# Designing a minibinder against a bacterial ester cyclase

Our target is a bacterial ester cyclase: MTNKELISAYYQMWNDKDFDKANMICDKDIRFRGSLDITANGIDGFKEYAQMLIGVFPNLYHAVEMSVYENNMVAIYVTYTGTHDGTLFEYAPTGRRICYSGASFFQIRDGKIVSINILGDLNSLHKQLSE

We start from this binder: GEIVLDSEDLAKLSVEELERLIARYESPEFMAWFRRRYGPPGGEPQPGRMPEEQLRALHAFLIYVLKRALERRRARDAAAAS

Every structure and effect described here comes from computational prediction rather than measurement.

## The binder's strand and helices

Our first candidate is I22V, at a second-helix isoleucine with no steady target contact. It ranks about the same, and we keep the starting design. The variant cannot be placed confidently, so its contacts tell us little.

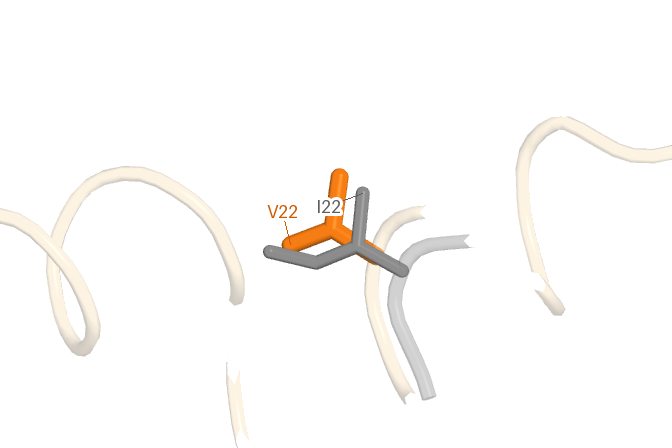
I22V, with the old side chain gray and the new one orange; target residues, otherwise blue, are too distant to be drawn. The close-ups each come from a single predicted structure, whose polar contacts are dashed; the description keeps to bonds found in a majority of the models.

Next comes D6L+D9L+M50N. Both binder aspartates form salt bridges with target Lys4, while Met50 rests against target Tyr77. The candidate ranks worse and has no reliable pose. Losing either the charge pairs or the methionine packing could be responsible.

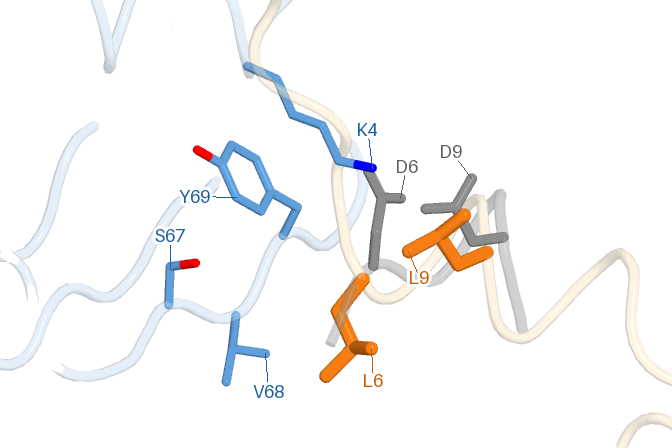
D6L+D9L laid onto the earlier pose, near target Lys4 and Tyr69.

Now consider V4E+L58M+L62I. Val4, on the binder's strand, touches target Tyr69. In the fourth helix, Leu58 meets target Met66, which Leu62 only grazes. The modelled interaction gets far stronger, and this becomes the working design.

The pose shifts. Met58 reaches target Met66, Ala75, Ile76, Ala103 and Phe105, Ile62 meets target Val68, and Glu4 makes only glancing contacts. Flexible methionine may fit this hydrophobic surface better, though we cannot credit one substitution alone.

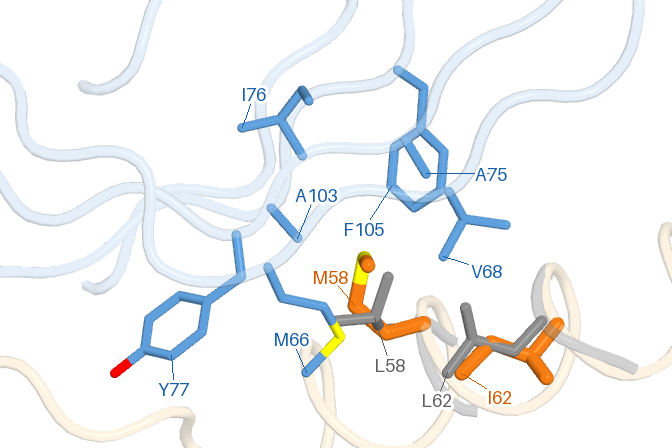
L58M+L62I, with the old binder laid onto the new pose, near target Met66, Val68, Ala75 and Phe105.

## The long loop and the rim

In G48R+E53L+R72Q, the binder's loop glycine hydrogen-bonds through its backbone to target Tyr77, while fourth-helix Glu53 touches target Leu119 and Arg72 pairs with target Glu70. Predicted affinity falls. Arg48 keeps its bond and Leu53 its packing, but the salt bridge goes, along with loop contacts to target Gln128 and Ser101. Replacing glycine may distort the loop.

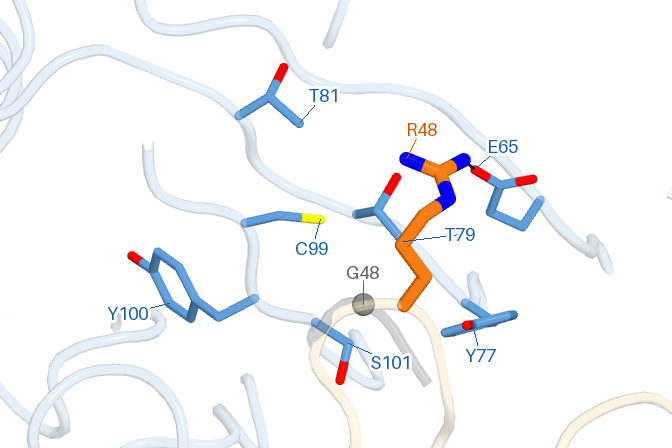
G48R near target Tyr77, Cys99 and Ser101.

What about F34M+P47S+M50L? Third-helix Phe34 lies against target Met66, Pro47 against target Cys99 and Gln128, and Met50 against target Tyr77. This ranks far worse, with no dependable placement. Disturbing several packing contacts together may be too much.

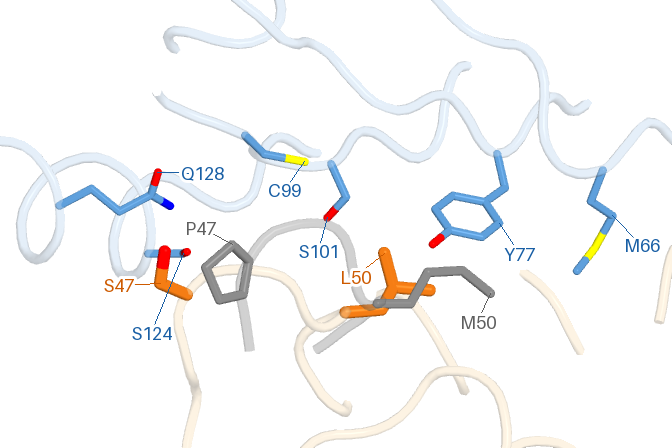
P47S+M50L laid onto the earlier pose, near target Tyr77, Cys99 and Gln128.

G1S changes the binder's first residue, which brushes target Glu65. The ranking holds steady. Ser1 finds no lasting contact, suggesting that this tip contributes little.

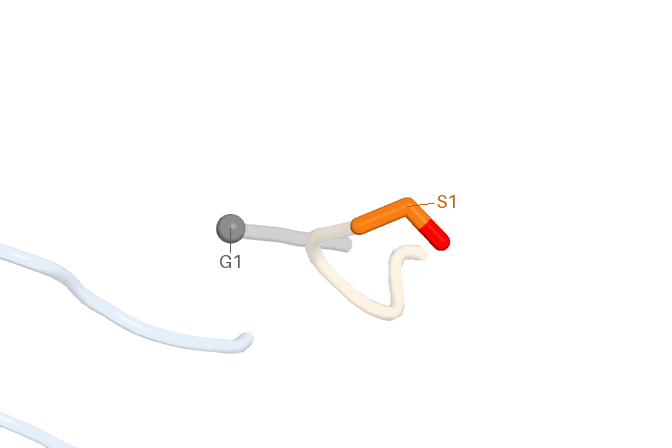
G1S, with the old binder laid onto the new pose and no target residue near enough to draw.

F34M+P47S+A81S revisits the phenylalanine on target Met66 and the proline on target Cys99 and Gln128, and changes an alanine outside the interface. It underperforms by a wide margin in silico. Met34 scarcely reaches Met66, Ser47 retains only Gln128, and several fourth-helix contacts disappear. Both large drops share F34M+P47S, which suggests that the aromatic ring, the rigid proline or both matter.

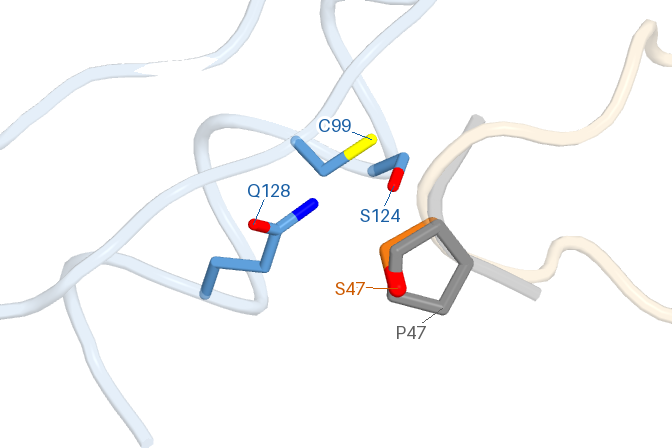
P47S beside target Cys99, Ser124 and Gln128.

Take E4R+D6E+R72L. Binder Glu4 grazes target Lys4 and Ser67, Asp6 contacts target Lys4 and Tyr69, and Arg72 pairs with target Glu70. Predicted affinity is essentially unchanged. Glu6 preserves the aspartate's salt bridge and packing, Arg4 brushes Ser67, and Leu72 has no steady partner. The Arg72 bridge seems dispensable, at least in this combination.

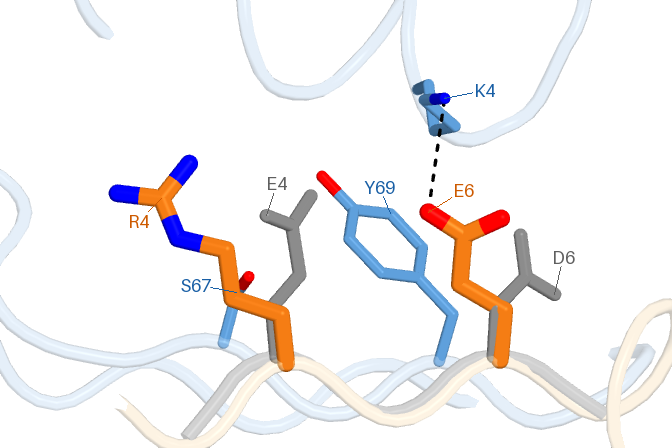
E4R+D6E near target Lys4, Ser67 and Tyr69.

Now we see E53L alone, at the glutamate touching target Leu119. It ranks level with the working design. Leucine keeps that contact, so the earlier drop with G48R+E53L+R72Q more likely involves the other substitutions.

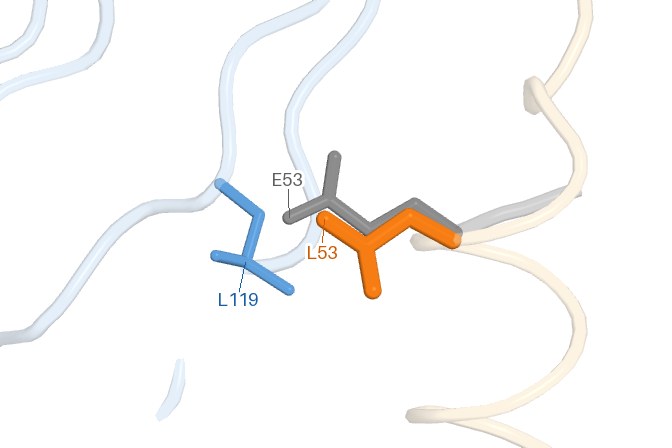
E53L beside target Leu119.

## The fourth helix and the target's sheet

P47L+Q54M+R72Y replaces the proline on target Cys99 and Gln128, the arginine paired with target Glu70, and Gln54, which hydrogen-bonds to target Ser101 and the backbone of target Leu119. The modelled interaction weakens. Met54 touches more surface but cannot make glutamine's hydrogen bonds, Leu47 loses Cys99, and Tyr72 finds no steady partner. Extra packing may not repay lost polar bonds, although the proline change could also be responsible.

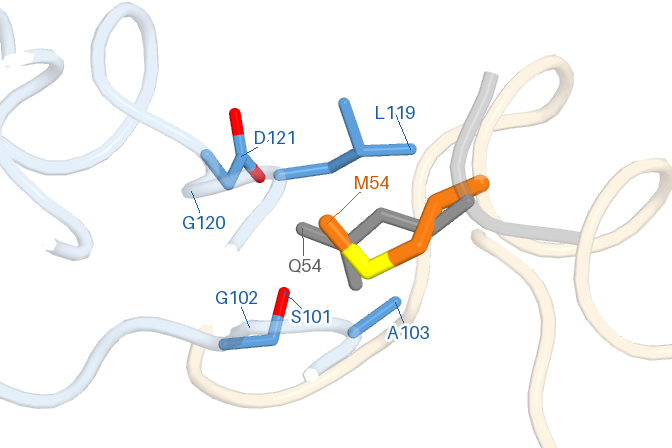
Q54M near target Ser101, Gly102, Ala103 and Leu119.

V65A shortens a fourth-helix valine that touches target Val68 and Glu70. This candidate outperforms the working design in silico and takes its place. Ala65 retains only Glu70, and binder Ile62 leaves Val68. Elsewhere, binder Glu4 gains a salt bridge to target Lys4, Pro45 meets target Ser124, and Gly48 bonds to the backbone of target Cys99. The smaller side chain may let the whole binder settle differently.

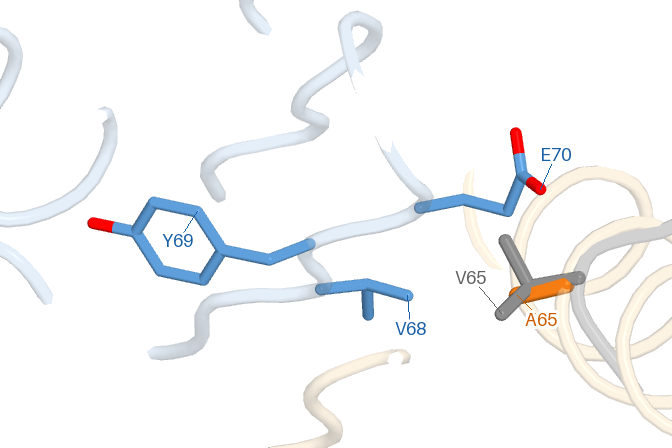
V65A near target Val68, Tyr69 and Glu70.

## The flanking loops and aromatic contacts

With P45T, we change a loop proline lying against target Asn123 and Ser124. The prediction hardly moves. Threonine keeps Ser124, so the ring appears unnecessary here.

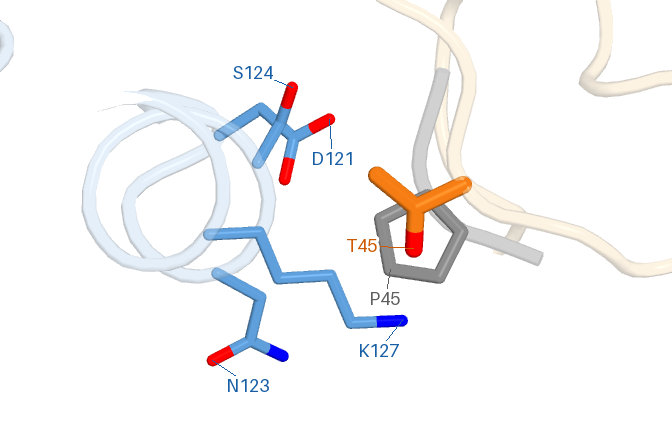
P45T near target Asn123 and Ser124.

E2Q removes a charge just before the binder's strand, where Glu2 skims target Glu65. The candidate ranks about the same. Gln2 rests against Glu65 and hydrogen-bonds to its backbone, but a new bond at the edge may merely replace one to water.

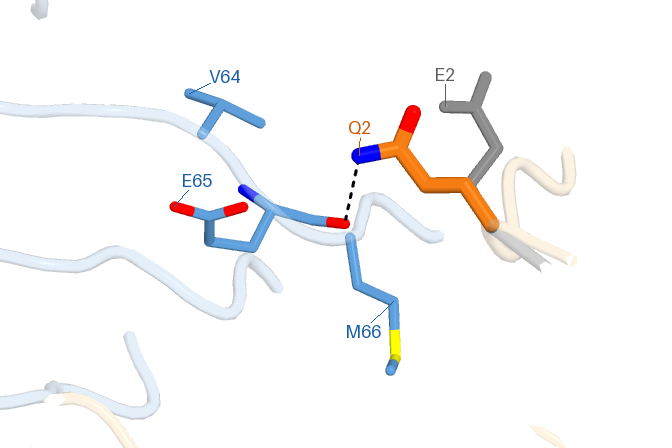
E2Q near target Val64, Glu65 and Met66.

Next is Y38F+Q46V+M50H. Third-helix Tyr38 contacts target Met66 and Tyr77, Gln46 grazes target Asp121 and Ser124, and Met50 also touches Tyr77. Predicted affinity falls sharply, and no trustworthy pose emerges. Every candidate replacing Met50 loses its pose, hinting that its packing matters, although it never changes alone.

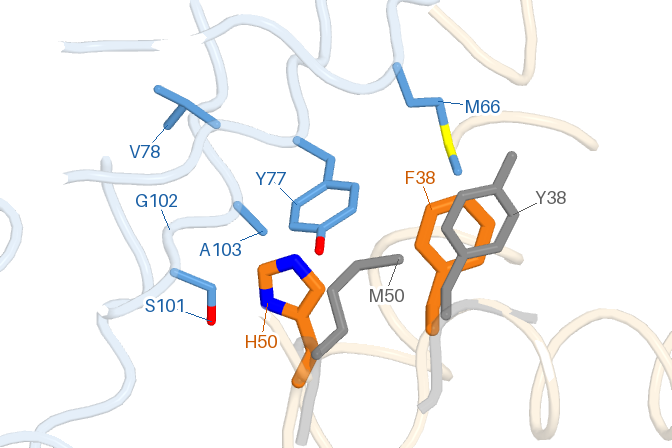
Y38F+M50H laid onto the earlier pose, near target Met66 and Tyr77.

In F34W+F61Y+R68K, Phe34 sits on target Met66, while fourth-helix Phe61 nestles among target Val68, Glu70, Met73, Val74, Ala75 and Phe105. Binder Arg68 forms a salt bridge with Glu70. The candidate ranks far worse. Trp34 keeps Met66, Tyr61 bonds to the Met73 backbone but loses Glu70 and Val74, and Lys68 loses the bridge. Extra bulk at 34 or a hydroxyl in the largely hydrophobic site at 61 may fit poorly.

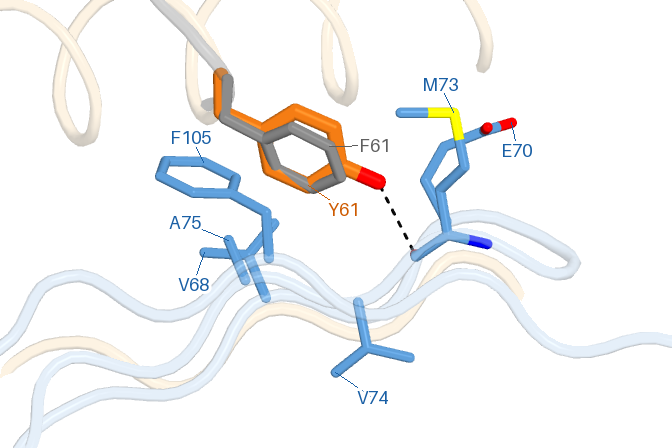
F61Y among target Val68, Met73, Val74 and Phe105.

## The strand pairing and charged edges

Consider L5F+P51L+R68A. Binder Leu5 pairs its backbone with target Ser67 and Tyr69 and touches target Val68, Pro51 meets target Asp121, and Arg68 bridges to target Glu70. The modelled interaction gets weaker. Phe5 and Leu51 preserve their contacts, but Ala68 cannot form the bridge, and the loop loses target Ser124, Cys99 and Ser101. Replacing Pro51 may unsettle that loop, though its effect is not isolated.

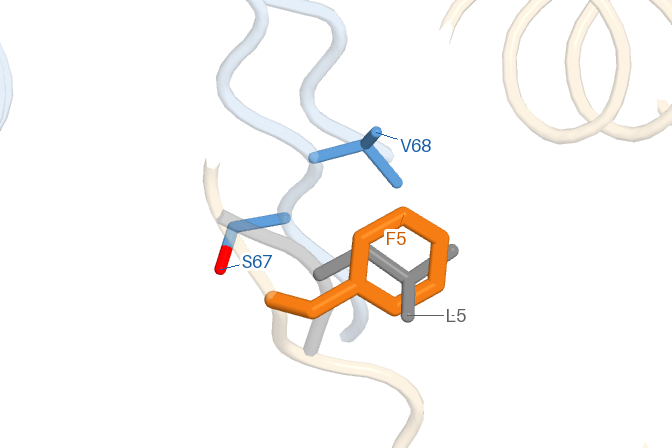
L5F beside target Ser67 and Val68.

What does R68K do by itself, at the arginine paired with target Glu70? Predicted affinity stays about level. Lysine touches Glu70 without a salt bridge, so the large drop with F34W+F61Y+R68K probably involves one or both aromatic substitutions.

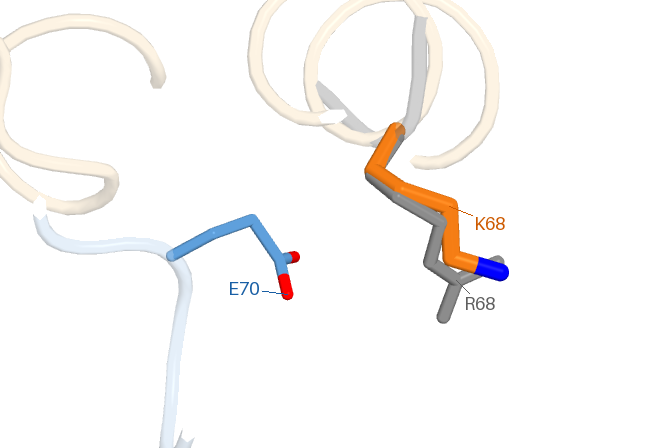
R68K beside target Glu70.

E8D+Y25F+P45D changes two helical residues without steady target contacts, plus the proline on target Asn123 and Ser124. We see no appreciable change in rank. Asp8 and Phe25 remain off the interface. Asp45 forms a salt bridge with target Lys127 but approaches negatively charged target Asp121, so attraction and repulsion may cancel.

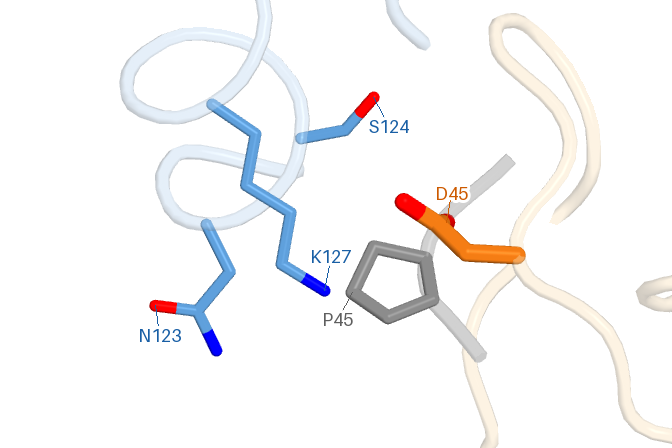
P45D near target Asn123, Ser124 and Lys127.

## The whole interface

The best design carries V4E+L58M+L62I+V65A, has a confidently predicted interface and ranks far better than the start: GEIELDSEDLAKLSVEELERLIARYESPEFMAWFRRRYGPPGGEPQPGRMPEEQLRAMHAFIIYALKRALERRRARDAAAAS

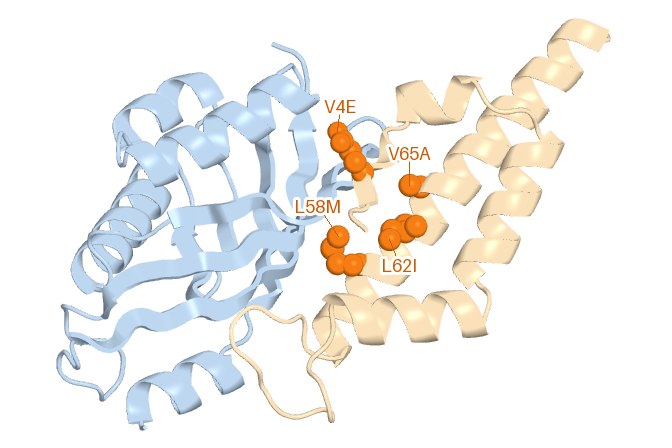
The final complex, with the target pale blue, the binder pale orange and side chains that differ from the start as orange spheres.

So what does this target want? The predictions favor a binder whose residues 3 to 7 pair backbone to backbone with target Ser67 and Tyr69, with an acidic residue at 6 facing target Lys4. In the binder's fourth helix, they favor hydrophobic Met58 and Phe61 against the sheet, a hydrogen-bonding glutamine at 54 and a small alanine at 65. Of these, only the alanine's benefit is isolated.

They also favor keeping binder Phe34, Tyr38 and Met50 over target Met66 and Tyr77, with Pro47, Gly48 and Pro51 shaping the loop. Binder positions 1, 2, 45 and 53 are more forgiving, and either salt bridge to target Glu70 can go without an evident penalty. Judging from the combined substitutions, we should avoid reshaping the middle of the loop, replacing the phenylalanines at 34 and 61, or trading the polar contacts at 6 and 54 for hydrophobic bulk.